The surface this nanobody covers on a phosphoglycerate mutase from Bacilli is built mostly from helices and loops. It presents several positively charged side chains, a few glutamates, and aromatic and aliphatic groups that a binder can rest against. All structures and outcomes here come from computational prediction, and none has been confirmed by experiment.

Target sequence: MIKIVYLMRHGQTLFNELKKVQGWCDSPLTELGKEQARQARKYFQSQGIQFGQAYASTQERACDTLEIVCDLPYQRKKGLKEWNFGRFEGEPEFLNPALPYGDFFVYYGGESQEQLMQRMNDTMQAIMQEVNNDLPTLVVSHGAACRNFMRVWEEFAKTDTHQRLGNCCILKFAYEDEKFILLEIVNPNEAEKK

Starting nanobody: EVQLVESGGGLVQPGGSLTLSCAASGFTFSDADMAWYRQAPGKKRELVAFISDDGRTHYMDSVKGRFTISRDNAKNSVYLQMNSLRAEDTAVYYCAAIFYEENYASWGQGTLVTVSS

This is the structural model for those sequences.
């Protein structure tokens, strides 16, 4: 049985606006962040999408985004949290090392890139194995978490993976034979810019 | 879509100067952090210089005092002034737009700089 999951990044937060490192720390959605979530909701409605189940990171910015996007009760999963940047949490983003980060943050009490990839994949697998109906699943997570989950499965992607993952971007996956096949990336807020 | 187009590369003698330019489109340039990376044959791509949206700059140690990154938000452009060039500066130079929160950088196609007598 082929299952559909929409993996979504949360809306803009205060730390996004201030360009501060925001992994396991948290800051509130901005008014723009809330509007971005409303635009994502409108996108799902325009596509006739009705979710059967919903999941969010335990971080409040993801929960608050999900609550604007849909009306379902939802489960919170620690495995959907952003990259843990350790002692860099709250520091200016420009202090981050050059990409790729690899193991850099392990030395500061955070996670490696490999650890993030593993926990995101394990969590997404568990979520999809729990799904027992024909309706699509909504999952709200974070920018680097979504990006790195996409990287785990990029060889199966059916669309260009070299795209922006803006606030409230939506990654559509098919789930079949324990594989995630990226079908589409939608940036509902950028699609309205000209 | 993010588009970055580099120019200004070429052959230059040691001690010479070059200015690299990068024209950007497809995103709000004034809000973006920009960088120059380089990649020499057989080596990994490395950050050379960084400029934040509000003009703060940072450089790798080996280019400090020789290279200057700047931006012109009215022209959606970023520049790398390279002075006192050395043979070890030979590389393909890439303009990048850095999206920290997405763990992603968008890259241009690169421009070759060769420092040779």
């Amino acid at each position: 049985m082929i299952k559909i999951v929409y993996l979504m990044r949360h809306g803009q937060t205060l730390f996004n606006e201030l360009k501060k490192v925001q992994g396991w720390c948290d800051s509130p959605l901005t008014e723009l962040g809330k509007e971005q979530a409303r635009q994502a909701r409108k996108y799902f409605q325009s596509q006739g999408i009705q979710f059967g189940q919903a999941y969010a990171s335990t971080q409040e910015r993801a929960c608050d985004t999900l609550e604007i996007v849909c009306d379902l009760p939802y489960q919170r999963k620690k495995g959907l949290k952003e990259w843990n940047f350790g002692r860099f949490e709250g520091e200016p983003e420009f202090l981050n090392p050059a990409l790729p980060y690899g193991d850099f943050f392990v030395y500061y009490g955070g996670e490696s890139q490999e650890q993030l990839m593993q926990r995101m994949n394990d969590t997404m697998q568990a979520i999809m194995q729990e799904v027992n109906n024909d309706l699509p699943t909504l999952v709200v997570s974070h920018g680097a978490a979504c990006r790195n989950f996409m990287r785990v499965w990029e060889e199966f992607a059916k669309t260009d993976t070299h795209q922006r993952l803006g606030n409230c971007c939506i990654l559509k996956f098919a789930y079949e034979d324990e594989k995630f096949i990226l079908l589409e990336i939608v940036n509902p807020n950028e699609a309205e810019k000209k | 879509e993010v588009q970055l187009v580099e120019s200004g590369g070429g052959l230059v003698q040691p001690g010479g100067s070059l200015t690299l330019s990068c024209a950007a489109s497809g995103f709000t340039f004034s809000d973006a952090d920009m960088a120059w990376y380089r990649q020499a044959p057989g080596k990994k791509r490395e950050l050379v210089a960084f400029i934040s949206d509000d003009g703060r700059t940072h450089y790798m140690d080996s280019v400090k005092g020789r290279f200057t990154i700047s931006r012109d938000n009215a022209k959606n452009s970023v520049y790398l002034q390279m002075n006192s060039l050395r043979a070890e500066d030979t590389a393909v130079y890439y303009c990048a737009a850095i999206f920290y929160e997405e763990n992603y950088a968008s890259w241009g196609q690169g421009t070759l700089v060769t420092v040779s007598s």

Residues are numbered sequentially along each chain, without an antibody numbering scheme. At the start, the binder's third hypervariable loop, CDR3, supplies much of the interface through F99 to Y104, with two glutamates facing target R9, R147 and R164. Binder D33 and D53 pair with target K19, while binder F50 and H58 lie against target F94. Each mutant is made from, and compared with, the best design so far, called the reference.

N103->Q is a probable wash for predicted binding. In CDR3, the asparagine touches target W83 and A144 and hydrogen-bonds to N148 and R151. Glutamine, one carbon longer, also reaches target L99, Y101 and R147 but gives up the bonds to R151, and binder E102 loses its salt bridge to R147. The extra packing may offset the lost polar contacts. The starting design remains the reference.

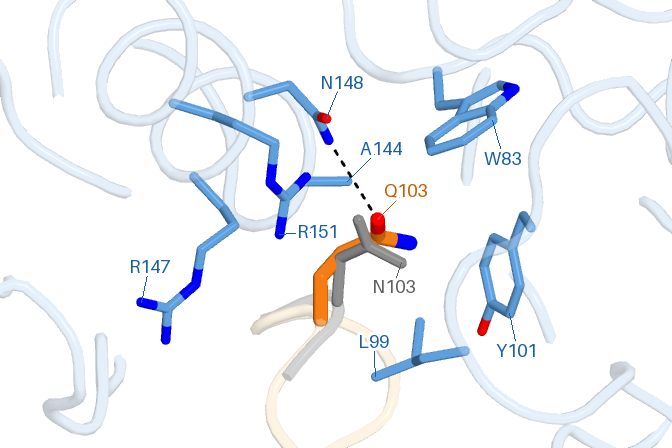
Binder N103->Q near target W83, N148 and R151, with the old side chain gray, the new one orange and target residues blue. In every panel, a dashed line is a polar contact in that particular model; the text counts only contacts that most of the models share.

For the F99->Q/Y100->T mutant, binding to the target is expected to deteriorate sharply. In the reference, binder F99 rests on target R164, and Y100 on target E93, F94 and N96. With smaller polar side chains replacing both CDR3 rings, the binder cannot be placed reliably, so there are no new contacts to read. Lost aromatic surface is a plausible cause, though neither change is tested alone. Both are dropped.

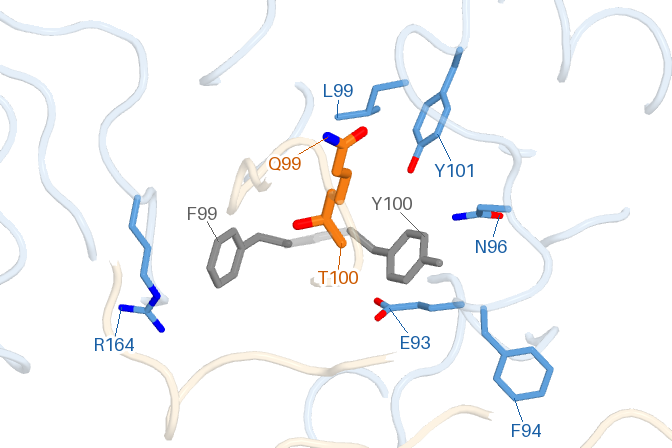
Binder F99->Q/Y100->T with target E93, F94, N96 and R164.

Relative to the reference, F50->Y is predicted to bind about the same. Either ring at this CDR2 position lies against target F94, and the only addition is a contact between binder D33 and target K19. The new hydroxyl finds no hydrogen-bond partner on the target, which may be why it adds nothing. F50 stays.

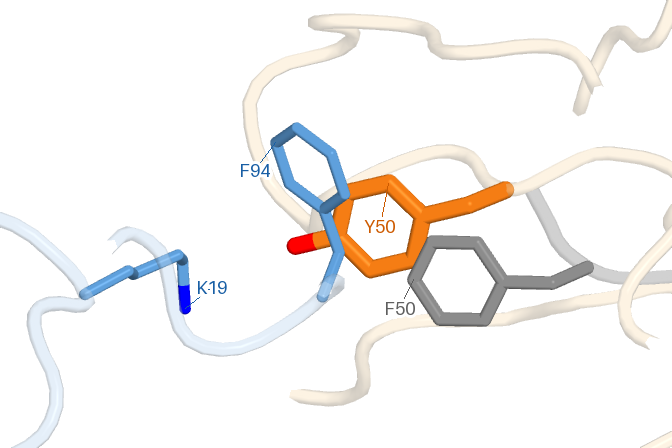
Binder F50->Y with target K19 and F94.

In the H58->V/F99->W mutant, predicted recognition of the target is better. Valine in CDR2 gives up the histidine's contact with target F94, while tryptophan in CDR3 keeps a ring against target R164. Nearby, binder E101 gains a hydrogen bond to target N16, and binder N103 gains one to target Q113. Tryptophan's broad, electron-rich ring suits an arginine and could explain the gain, but the two changes are not separated here. Both enter the new reference.

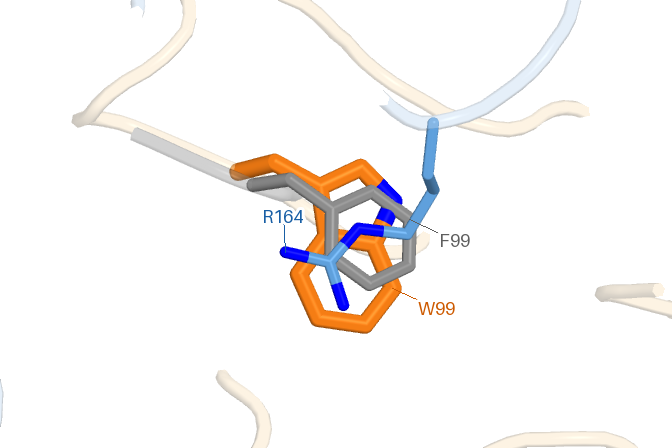
Binder F99->W with target R164.

Our model suggests that W99->F/N103->G hinders recognition of the target. The smaller ring still meets target R164. Glycine, having no side chain, only grazes the surface where asparagine packed against target W83 and Y101 and bonded to Q113, N148 and R151. Binder V2 and Y104 also lose contacts along target H162 to R164. Either change could be responsible, and neither is kept.

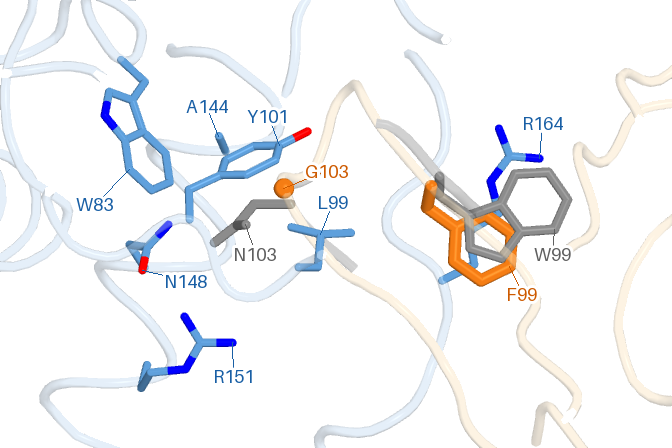
Binder W99->F/N103->G with target W83, N148, R151 and R164.

With E101->H/E102->L, the binder's hold on the target is expected to be far looser. Of these CDR3 glutamates, E101 forms a salt bridge with target R9, and E102 with target R147 and R164. Histidine makes only glancing contact, and leucine lies against target R9, G143 and R164 with no charge to offer. Removing both acids probably leaves the arginines poorly compensated. The reference stands.

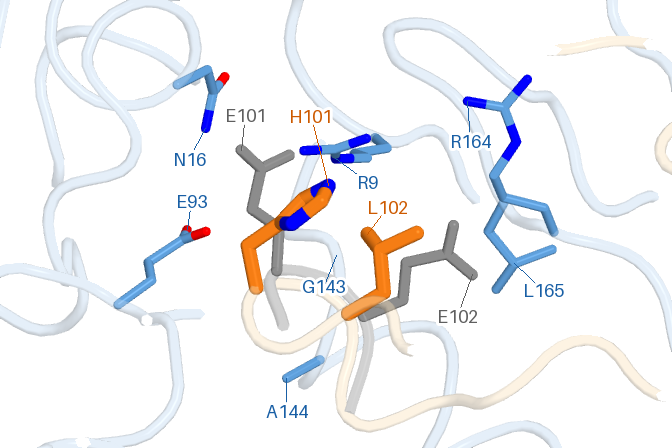
Binder E101->H/E102->L with target R9, N16, R164 and L165.

E101->W is a probable impairment. Tryptophan keeps the backbone hydrogen bond to target A144, lies against N16 and K19, and bonds to E93, but the salt bridge to target R9 is gone. Although the change removes a negative charge from beside target E93, pairing with the arginine appears to be worth more. The reference keeps its glutamate.

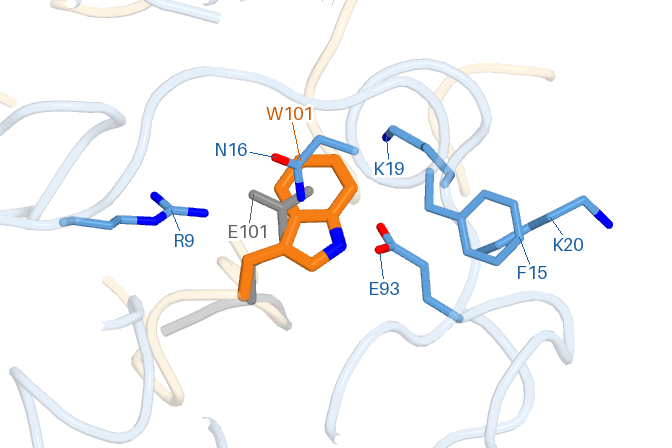
Binder E101->W with target R9, N16, K19 and E93.

For the E102->V mutant, modelled binding weakens. Valine fits against target G143, L165 and R9, but cannot reproduce the salt bridges to R147 and R164 or the hydrogen bond to the L165 backbone. Its neighbor, binder E101, also loses its salt bridge to target R9, so the cost may extend beyond the changed residue. The valine is discarded.

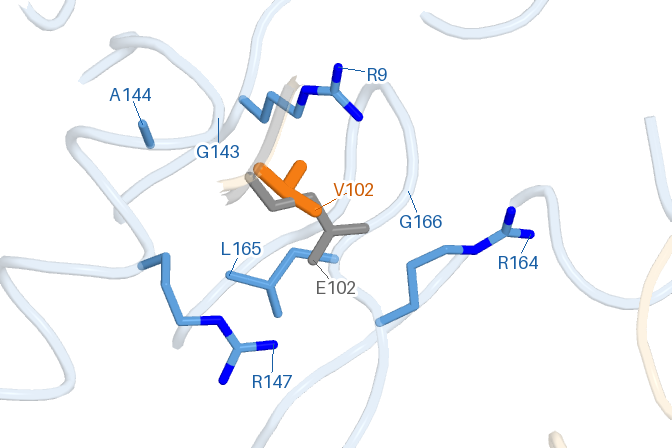
Binder E102->V with target R9, R147, R164 and L165.

Relative to the reference, N103->Y/Y104->S is predicted to bind worse. The new tyrosine spreads over target W83, L99, Y101 and their neighbors, but lacks the asparagine's hydrogen bonds to N148 and R151. Next to it in CDR3, serine offers a hydrogen bond to target R147 where a ring had covered R147, H162 and Q163. Binder E102 also loses its salt bridge to R147. The added bulk apparently fails to repay these losses, though the blame cannot be divided. Neither change goes forward.

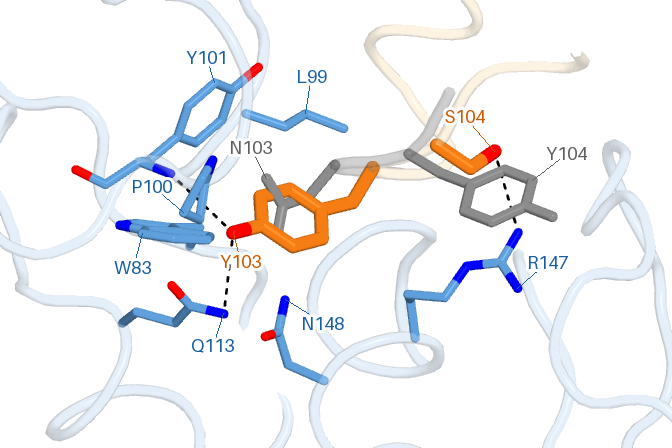
Binder N103->Y/Y104->S with target W83, Y101, Q113 and R147.

In the D33->N/N103->G mutant, recognition of the target is predicted to be intact. Neutralizing D33 in CDR1 removes its salt bridge to target K19, and glycine again sheds the hydrogen bonds of binder N103, while binder I98 gains a contact with target L99. The contacts do not explain this tolerance. It hints that losing W99 mattered in the earlier glycine mutant, unless D33->N compensates here. The reference is unchanged.

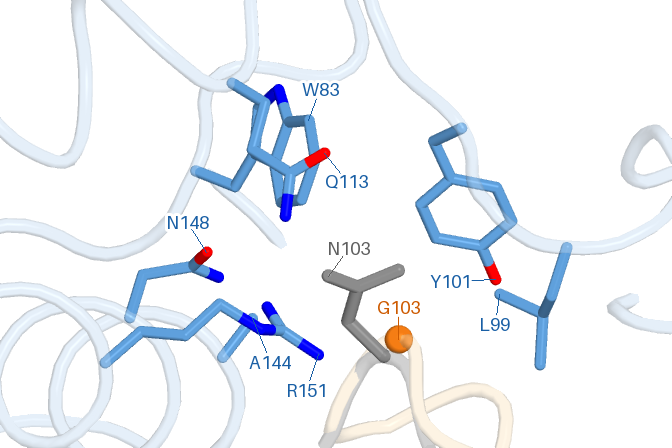
Binder N103->G with target W83, Q113, N148 and R151.

Our model suggests that Y100->L/E101->D has little effect on recognition. Leucine keeps the tyrosine's contact with target E93 and loses F94 and N96, but gains packing and a backbone hydrogen bond with target Y101. Aspartate loses target N16, yet still pairs with R9 and now also with R164. A shorter acid thus seems able to serve here, with gains and losses roughly cancelling across the pair. This mutant is not adopted.

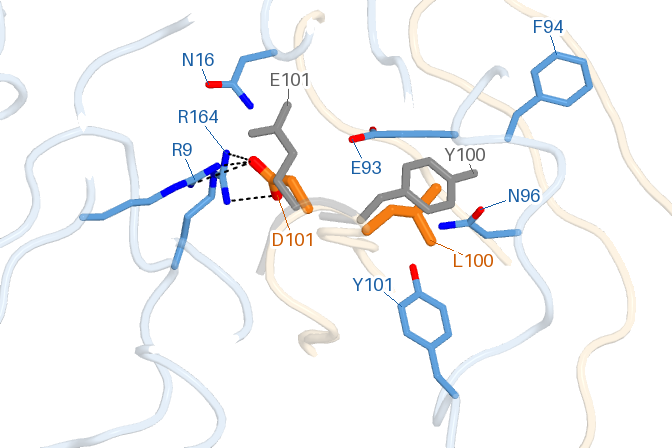
Binder Y100->L/E101->D with target R9, E93, Y101 and R164.

With E102->D/S106->Q, the predicted hold on the target is looser. Aspartate keeps the salt bridge to target R147 and the bond to the L165 backbone, but loses R164. Further along CDR3, serine only brushes target R164, and glutamine makes no lasting contact. Position 102 may need glutamate's reach as well as its charge, although a cost from Q106 cannot be excluded. Both changes are dropped.

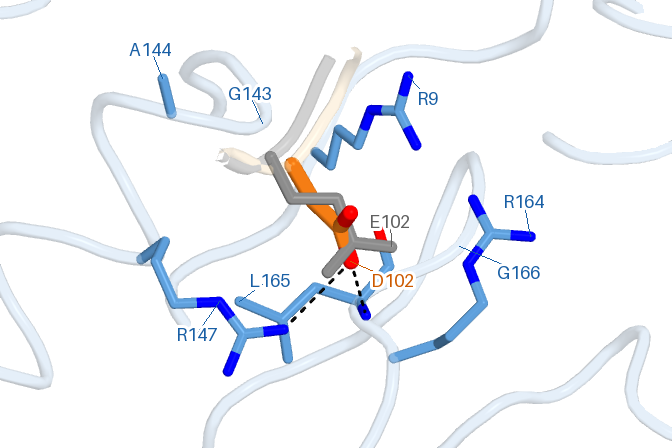
Binder E102->D with target R147, R164 and L165.

Y100->F/E101->D is a probable improvement. Phenylalanine preserves the tyrosine's contacts with target E93, F94 and N96 and adds a hydrogen bond from its backbone to target Y101. Aspartate retains the links to target R9 and A144 and, unlike glutamate, does not sit close to the negatively charged E93. This mutant differs from Y100->L/E101->D only at position 100, so alongside D101 the predictions prefer phenylalanine to leucine, perhaps for its broader, flat surface. Both changes join the reference.

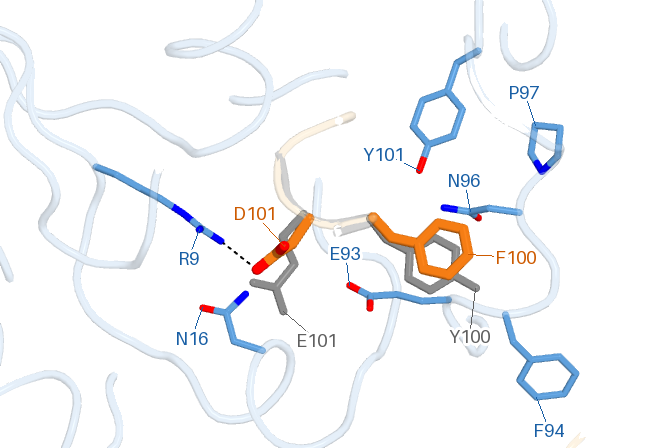
Binder Y100->F/E101->D with target R9, E93, F94, N96 and Y101.

For the D101->W mutant, predicted binding deteriorates severely. Tryptophan lies along target K19, K20 and V21 and bonds to E93, and the backbone bond to A144 survives. However, the salt bridge to target R9 disappears, as does the bond between binder F100 and target Y101. As with E101->W, extra packing seems a poor substitute for the acid. D101 stays.

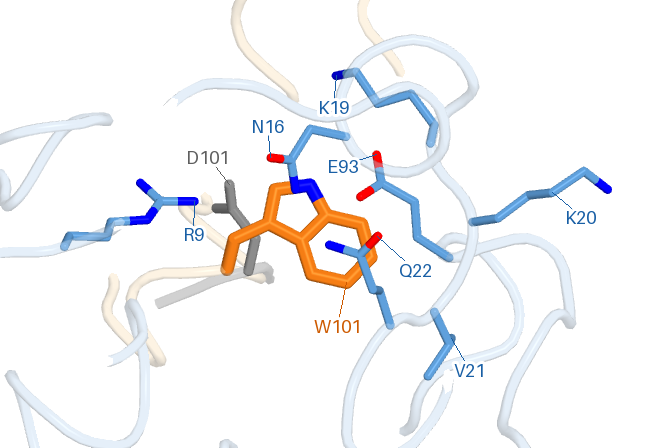
Binder D101->W with target R9, K19, K20, V21 and E93.

Relative to the reference, V58->K is predicted to bind better. Valine has no stable contact from this CDR2 position, whereas lysine lies against target F94 and hydrogen-bonds to the backbone of F94 and N96. Meanwhile, binder F100 trades its contact with target F94 for one with Y101. Lysine's long carbon chain and terminal amine plausibly suit a ring flanked by backbone carbonyls, even without a salt bridge. The change is kept.

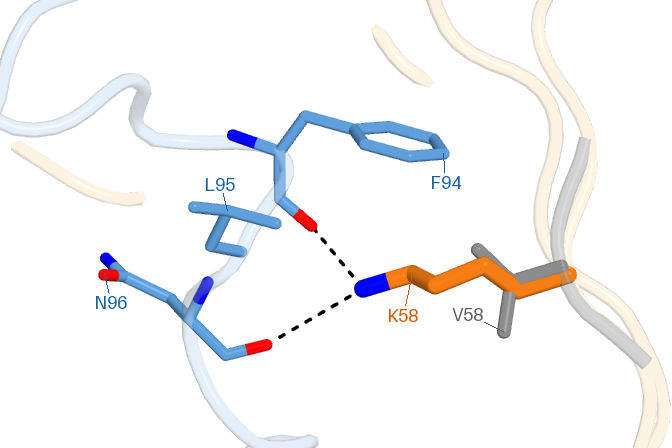
Binder V58->K with target F94, L95 and N96.

This last mutant is the best design overall, carrying H58->K/F99->W/Y100->F/E101->D relative to the start. It is predicted to bind far better than the starting nanobody, and its interface is modelled with confidence.

Final nanobody: EVQLVESGGGLVQPGGSLTLSCAASGFTFSDADMAWYRQAPGKKRELVAFISDDGRTKYMDSVKGRFTISRDNAKNSVYLQMNSLRAEDTAVYYCAAIWFDENYASWGQGTLVTVSS

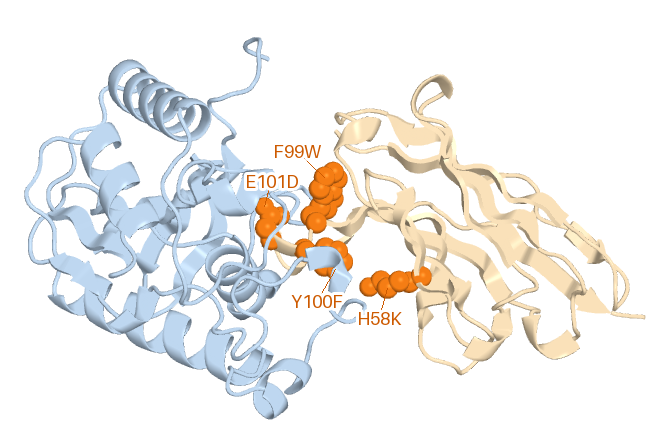
The final complex, with the target pale blue, the binder pale orange and the side chains that differ from the start as orange spheres.

Against this target, the predictions favor a CDR3 with two acids flanked by aromatic rings. Binder position 101 needs a carboxylate for target R9, and either acid can supply it, with aspartate in the best design. Position 102 does best as glutamate, which reaches both target R147 and R164. Around them, the favored combination has tryptophan at 99 against target R164, phenylalanine at 100 against target E93, N96 and Y101, and tyrosine at 104 against target R147 and H162, though the evidence for these rings comes from paired changes. In CDR2, the predictions favor lysine at 58 to reach the target backbone at F94 and N96.

Binder position 50 accepts either phenylalanine or tyrosine, and positions 33 and 103 appear more forgiving than their polar contacts suggest. The predictions argue against replacing either CDR3 acid with a hydrophobic residue, however much surface it covers, and against exchanging both rings at 99 and 100 for smaller polar side chains. More tentatively, they also disfavor shortening the acid at 102 or removing the ring at 104.